Reading a nanobody interface on a PRD domain

A phenylalanine sits beside a leucine on a helix of our target, a PRD domain-containing protein from Bacillales. With a nearby isoleucine they make a hydrophobic patch, bordered by glutamates and other polar side chains.

Target sequence: MEGKVQELYRKSENYELCVEVMQFTENLLRQEHIQTTDAQKLSLLSHLSAMVYRSTHKERIEPIDKHLFQEVSKQSIEMAEKVCNRLTDLHEDEKYLLSIHFETAKMKD

Starting nanobody: QLQLVESGGGLVQAGGSMRLSCAASRNIILFTMGWHRQAPGKQRELVAKIDVDGTDYADSVKGRFTISRDNTKNTVYLQMNSLKVEDTAVYYCAARDLKTKETYWGQGTQVTVSS

Here is the predicted structure of the unmutated complex.
């Protein structure tokens, strides 16, 4: 796990920023009482690494169909928005893609 | 409630290719989608799955099969290349709700690979 984590930080091409964003995200998950498995943490880090890369290189994603995300909770979208706001030059739709990671980490009611 | 309908099965010669489709009755963004197969006299086995965390494949199909999805069409695909007689089975689409952990199954589509 540690070797893969280091590889993902490096792939972001802004190692220190990616570490900061991942730490911010983990704190946010803790505040919201959301527990994640190691596999979920790696998937989340992989996504965050890609976001940091896009922010650093000003490489925007294609616009997405926001209608597909109507079943994603406001909590998950708001958490994702807070994380996205730590970065610059991201497409506004990045929060929807990231929100899936938060939404799927929640426990069954 | 989620309903799944498979299509694309049939007869194909060994070494050939075939693409299976699975149409879902609703949005699948929060599901793990997958393909399972069951050969006569054998247990149903996972072939491939896809969700927000990525894709995963059975060892027997790695490099030959590709799972993909189009969320705008609520559809999952299984591209099967370099087919072998051993791939002959009924293929089932499956969806696992990532929040409730409930699993939904399609009716299956027959794939027959002839030598």
């Amino acid at each position: 796990m540690e070797g893969k984590v280091q590889e993902l930080y490096r792939k972001s091409e802004n190692y220190e920023l990616c570490v900061e964003v991942m730490q911010f995200t983990e704190n946010l998950l803790r505040q919201e009482h959301i527990q994640t498995t190691d596999a979920q943490k790696l998937s989340l880090l992989s996504h965050l690494s890609a976001m940091v890369y896009r922010s650093t290189h000003k490489e925007r994603i294609e616009p997405i169909d926001k209608h597909l995300f109507q079943e994603v909770s406001k909590q998950s979208i708001e958490m994702a928005e807070k994380v996205c706001n730590r970065l610059t030059d991201l497409h506004e739709d990045e929060k929807y893609l990231l929100s899936i990671h938060f939404e799927t980490a929640k426990m069954k009611d | 409630q989620l309903q799944l309908v498979e299509s694309g099965g049939g007869l194909v010669q060994a070494g050939g290719s075939m693409r299976l489709s699975c149409a879902a009755s609703r949005n699948i963004i929060l599901f793990t989608m997958g393909w399972h197969r069951q050969a006569p006299g054998k247990q149903r086995e996972l072939v491939a799955k896809i969700d927000v965390d990525g894709t995963d494949y059975a060892d027997s199909v790695k490099g030959r099969f590709t799972i993909s999805r189009d969320n705008t069409k609520n559809t999952v695909y299984l591209q099967m290349n370099s087919l072998k007689v051993e791939d002959t089975a009924v293929y089932y689409c499956a969806a696992r709700d990532l929040k409730t952990k409930e699993t939904y199954w399609g009716q299956g589509t027959q794939v027959t690979v002839s030598s």

All structures and outcomes here come from computation, not from experiment. Residues are numbered sequentially along each chain, without an antibody numbering scheme. Each design modifies the best one so far, the incumbent, which at first is the starting nanobody.

K99W, in CDR3, ranks far worse. The binder's Lys99 forms a salt bridge with the target's Glu103, and with tryptophan there the complex cannot be modelled with confidence. The lost charge, the added bulk or both may be responsible.

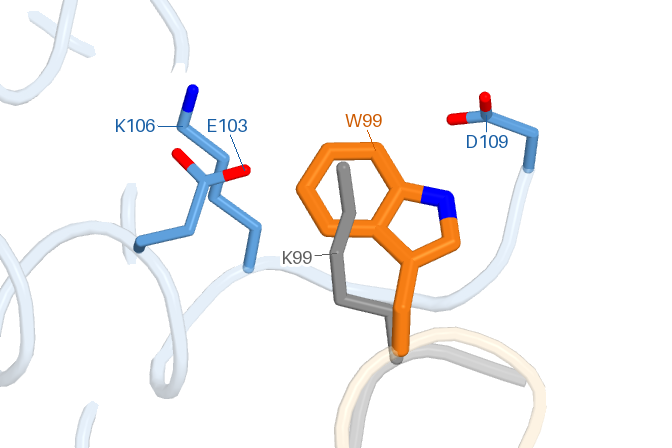
K99W laid onto the earlier pose, with the old side chain gray, the new one orange, and target residues Glu103, Lys106 and Asp109 blue. Here and below, any dashes link polar atoms that lie close in one sampled model; the description keeps to bonds found in a majority of the models.

The CDR1 substitution N27M is predicted to bind worse. The binder's Asn27 hydrogen-bonds to the backbone of target Leu68, whereas methionine rests against His67 and Leu68. The nonpolar contact apparently does not repay the loss of that bond.

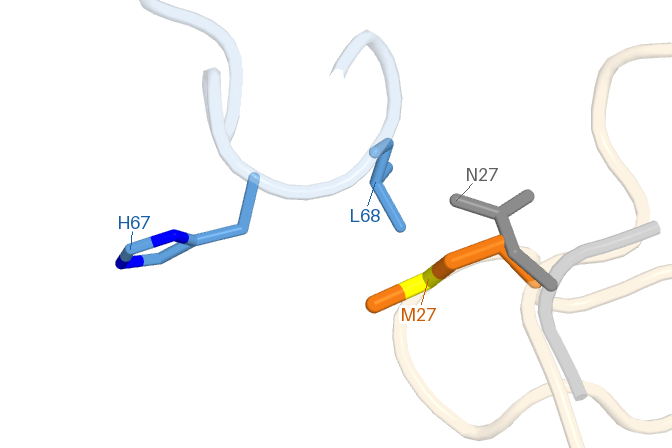
N27M beside target residues His67 and Leu68.

I29F/K99R changes CDR1 and CDR3 together and is far inferior by the score. In the incumbent, Ile29 lies against the target's Phe69 and Ile100 while Lys99 pairs with target Glu103. The variant has no reliable placement, and this design alone cannot show which substitution is at fault.

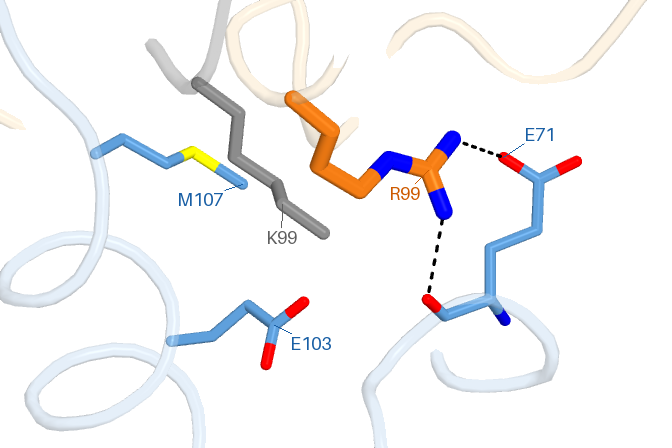
K99R with target residues Glu71, Glu103 and Met107.

In CDR2, V52Q leaves the ranking about where it was. The binder's Val52 touches Ile100, His101 and Thr104 on a target helix. Glutamine keeps Ile100 and His101, so the position seems to accept a longer, polar side chain. Valine stays.

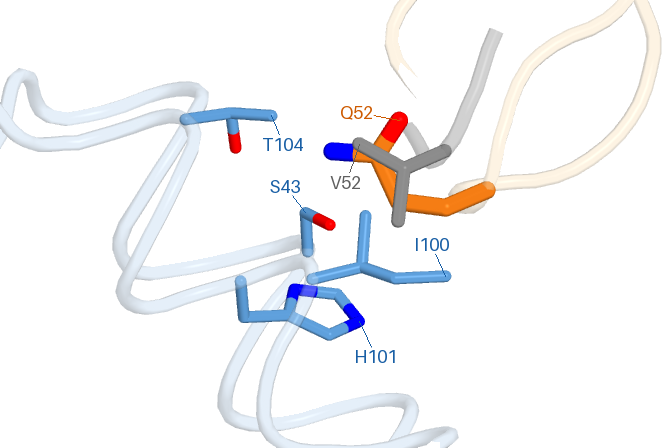
V52Q among target residues Ser43, Ile100, His101 and Thr104.

R26L, in CDR1, scores about level with the incumbent and is not kept. The binder's Arg26 makes a salt bridge with target Glu71, while leucine finds no lasting partner. That bridge seems to contribute little, as is common for charge pairs exposed to water.

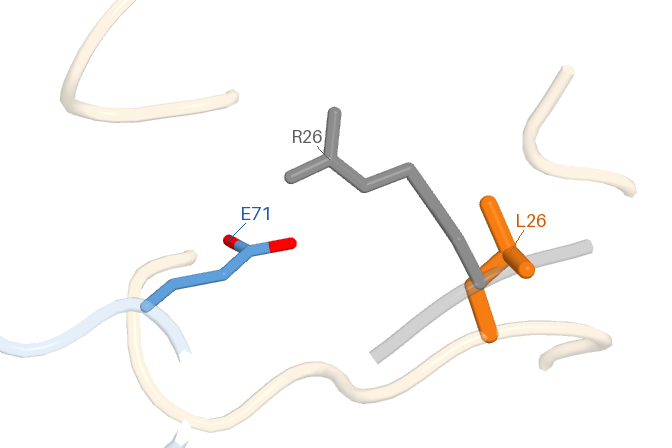
R26L near target residue Glu71.

The pair V52H/K99R is predicted to bind better and becomes the incumbent. The binder's His52 lies against target Ile100 and His101, without valine's contact to Thr104. Arg99 keeps the positive charge but pairs with target Glu71 instead of Glu103. Elsewhere, the binder's framework residue Asn71 reaches target Leu68, and its Leu30 loses contact with Glu71. Because the substitutions arrive together, neither can claim the gain.

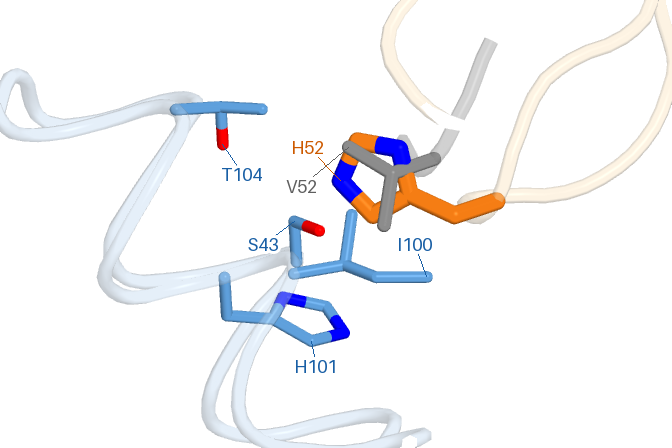
V52H with target residues Ser43, Ile100, His101 and Thr104.

On its own, I29F is computed to be highly unfavorable. The binder's Ile29 fits against target Phe69 and Ile100, but phenylalanine yields no trustworthy pose. The ring is probably too large for the space, which could also account for the result of I29F/K99R.

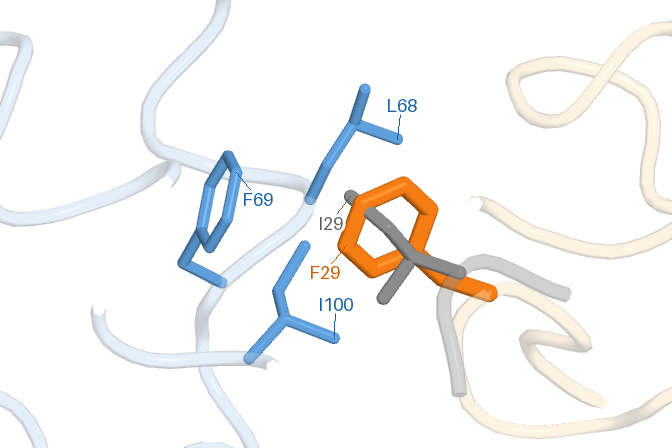
I29F facing target residues Leu68, Phe69 and Ile100.

D53S, in CDR2, is superior by the score and is carried forward. The binder's Asp53 both presses on and hydrogen-bonds to target Ser43. Serine keeps the bond with a smaller, uncharged side chain, and the neighboring His52 gains contact with target Thr104. The smaller residue may let the loop settle closer.

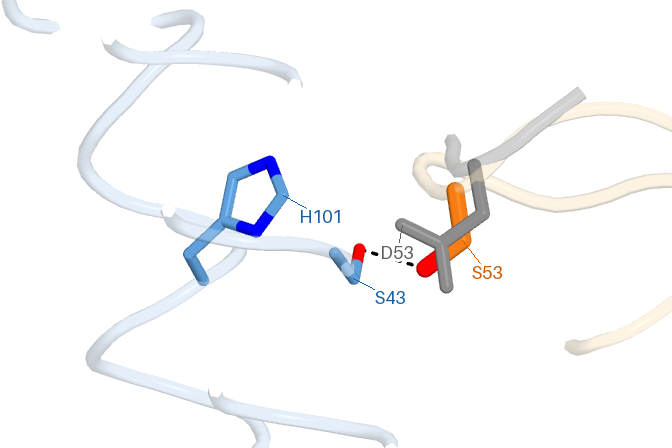
D53S beside target residues Ser43 and His101.

With I29N, the design ranks worse. Asparagine gives up isoleucine's contacts with target Phe69 and Ile100 for a hydrogen bond to the backbone of Leu68, and the binder's Leu30 now touches Ile100. These gains seem a poor exchange for covering the hydrophobic patch with a nonpolar side chain.

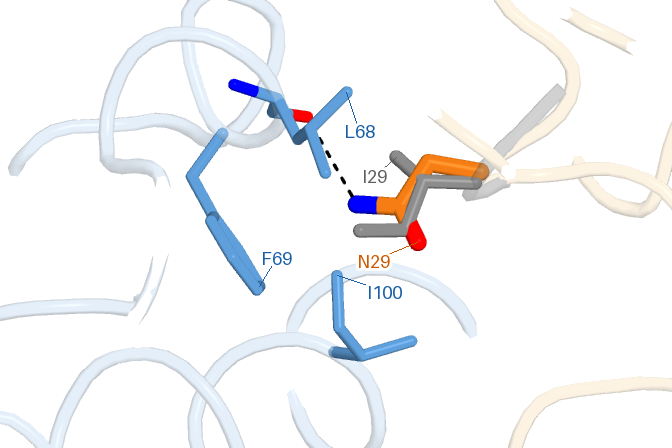
I29N with target residues Leu68, Phe69 and Ile100.

I29L makes no real difference to the score, so isoleucine remains. Leucine meets the same target residues, Phe69 and Ile100. Aliphatic character and size appear to matter more here than where the side chain branches.

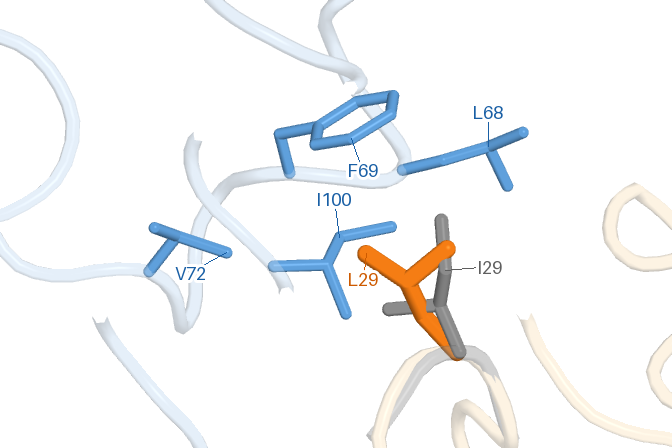
I29L among target residues Leu68, Phe69, Val72 and Ile100.

Back in CDR3, R99H is predicted to bind much worse. Arginine's salt bridge with target Glu71 gives way to a hydrogen bond with Glu103 and contact with Met107, and the binder's Asn71 comes away from target Leu68. Histidine is shorter and mostly neutral, so it is probably a weak stand-in for a cation among these glutamates.

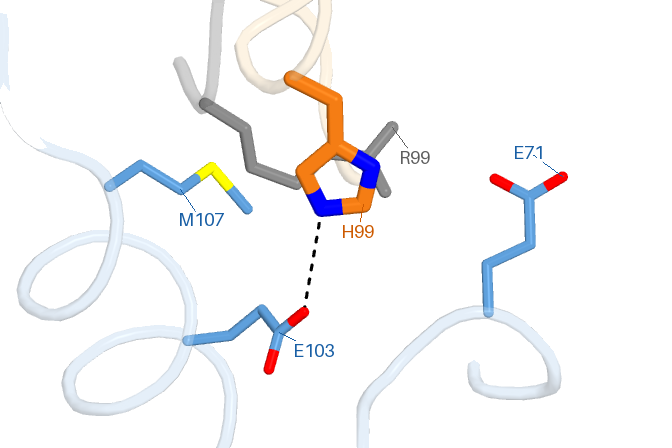
R99H near target residues Glu71, Glu103 and Met107.

S53I proves far inferior by the score. Isoleucine touches target Ser43 and His101, but its side chain cannot make serine's hydrogen bond to Ser43, and the binder's His52 loses target Thr104. This fits the idea that a small polar residue lets CDR2 sit close.

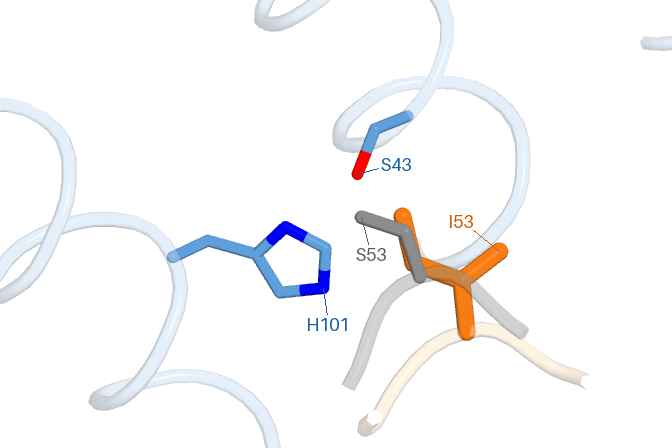
S53I beside target residues Ser43 and His101.

The CDR3 substitution R96G is computed to be roughly neutral and is not adopted. In the incumbent, Arg96 forms a salt bridge with Asp109 at the end of the target chain, while glycine makes no consistent contact. Chain ends are often mobile, which may be why this bridge counts for little.

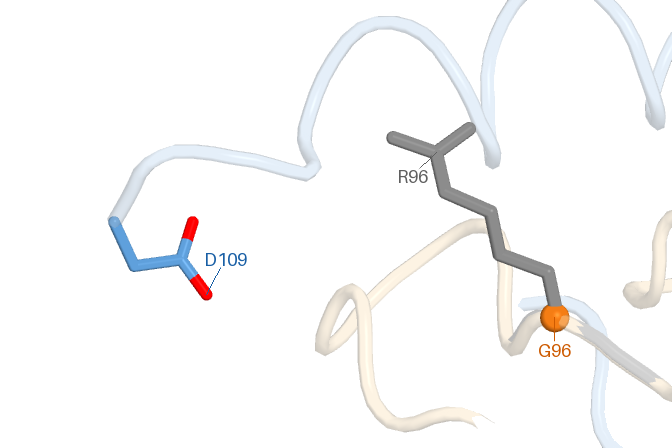
R96G with target residue Asp109.

H52K ranks far below the incumbent. The binder's His52 lies across target Ile100, His101 and Thr104, and with lysine the nanobody finds no dependable position. A full charge may be costly against this partly nonpolar surface, where neutral valine and glutamine are tolerated.

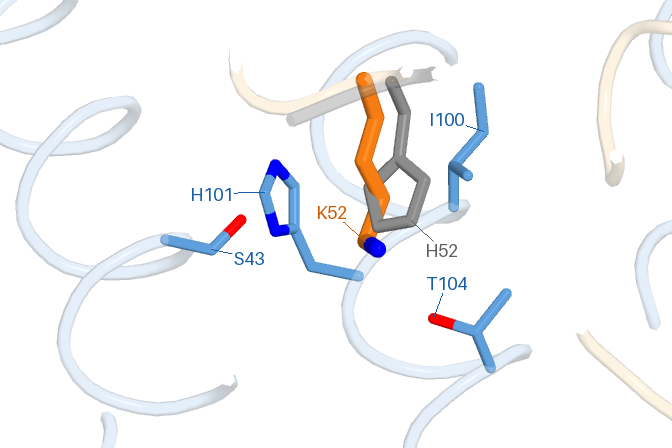
H52K among target residues Ser43, Ile100, His101 and Thr104.

Combined, H52I/R96L is computed to be strongly unfavorable. The binder's Ile52 keeps target Ile100 and His101 but loses Thr104, and its Leu96 gives up the bridge to target Asp109. Similar losses cost little in V52Q and R96G, so the contacts do not explain a drop this large, and neither substitution can be singled out.

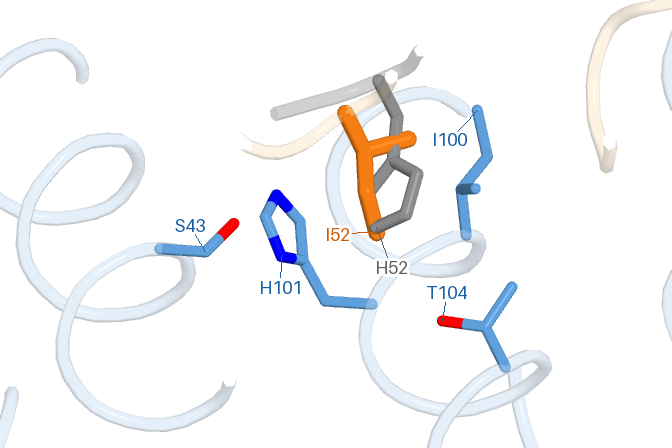
H52I with target residues Ser43, Ile100, His101 and Thr104.

For I29Y/R99N, predicted binding is much worse. The design puts a large ring where Ile29 meets target Phe69 and Ile100, and removes the charge that pairs with target Glu71. No convincing complex emerges. Earlier results at both positions make either substitution a plausible cause.

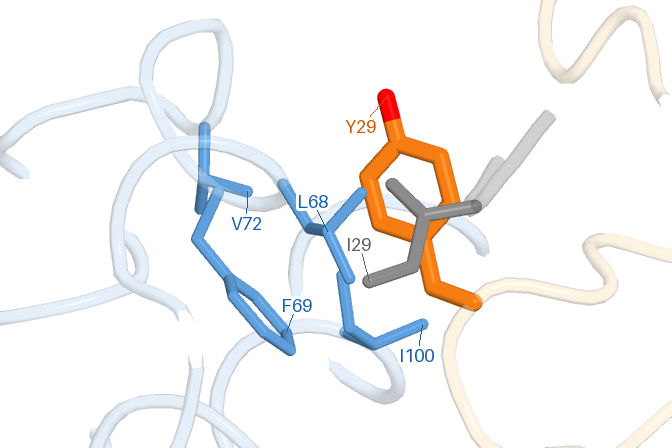
I29Y facing target residues Leu68, Phe69, Val72 and Ile100.

L30N, in CDR1, ranks much worse. The binder's Leu30 lies along target Glu103 and, less consistently, Glu71, presumably against the nonpolar stems of their side chains. Asparagine holds no stable contact, and the nanobody adopts a different pose. Leucine may therefore help set the orientation of the whole binder.

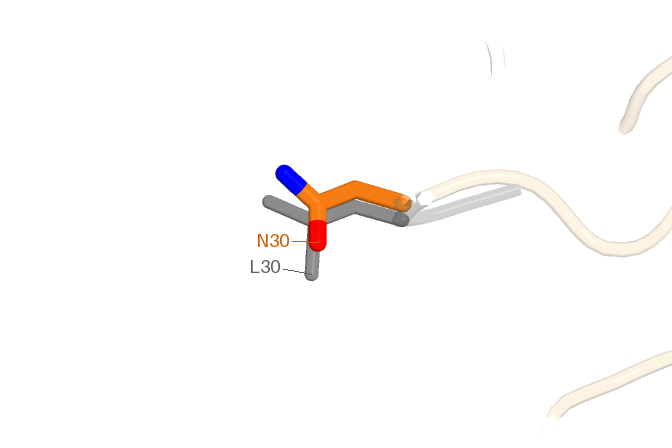
L30N, with the old binder laid onto the new pose and no target residue close enough to be drawn.

L98S, in CDR3, ranks better and joins the incumbent. Where leucine leans on target Thr104, serine hydrogen-bonds to that residue's backbone. Next door, the binder's Arg99 moves its salt bridge from target Glu71 to Glu103 and settles against Glu103 and Thr104. The gain may come from the new bond, the repositioned arginine or both.

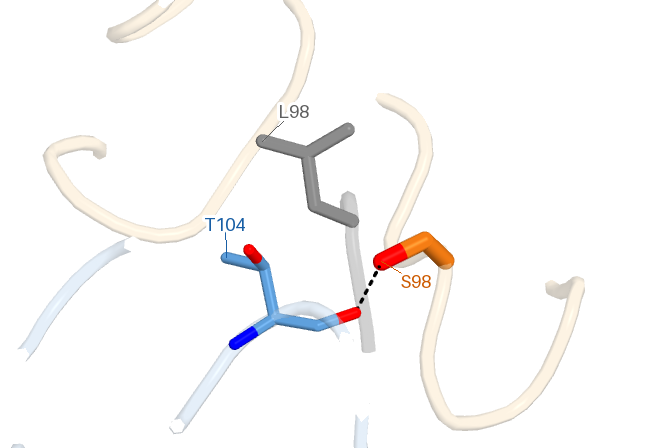
L98S beside target residue Thr104.

L30G/K101Y is inferior by a wide margin in the score. Glycine removes the leucine side chain that lies along target Glu71 and Glu103, while tyrosine replaces a CDR3 lysine that only grazes target Met107. The resulting pose is too uncertain to read. L30N makes the loss of leucine a reasonable suspect, but the effects are not separated.

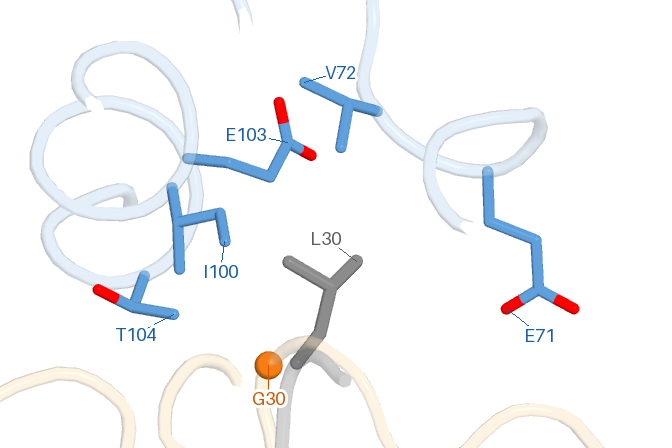
L30G laid onto the earlier pose, with target residues Glu71, Val72, Ile100, Glu103 and Thr104.

The best design overall carries V52H/D53S/L98S/K99R. It is predicted to bind far better than the starting nanobody, and its interface is modelled with confidence.

Final sequence: QLQLVESGGGLVQAGGSMRLSCAASRNIILFTMGWHRQAPGKQRELVAKIDHSGTDYADSVKGRFTISRDNTKNTVYLQMNSLKVEDTAVYYCAARDSRTKETYWGQGTQVTVSS

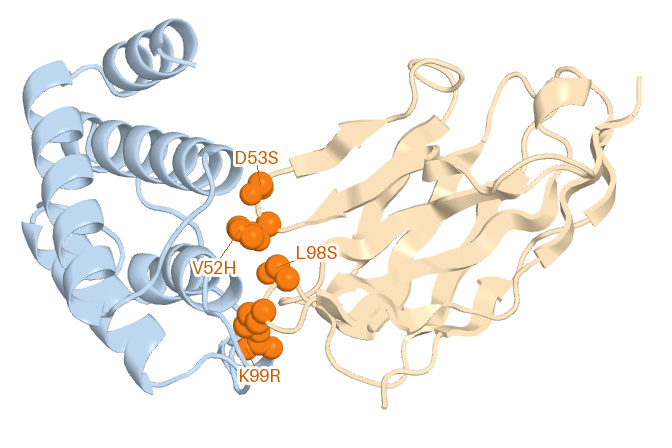
The whole final complex, with the target pale blue, the binder pale orange and the side chains that differ from the start as orange spheres.

For this target, the predictions favor a CDR1 with medium-sized aliphatic side chains: isoleucine or leucine at binder position 29 against the target's Phe69 and Ile100, and leucine at 30 along its Glu71 and Glu103. Asparagine at 27 supplies a hydrogen bond to the backbone of target Leu68.

In CDR2 and CDR3, they favor a neutral residue at 52 over target Ile100, His101 and Thr104, with histidine in the best design. Serines suit 53 and 98, bonding to target Ser43 and the Thr104 backbone. Position 99 does best with a long, positive side chain that can reach a target glutamate, whereas the salt bridges from binder positions 26 and 96 each appear dispensable.

The predictions argue against an aromatic ring or asparagine at 29, methionine at 27, giving up leucine at 30, lysine at 52, a bulky hydrophobic residue at 53, and removing the charge at 99.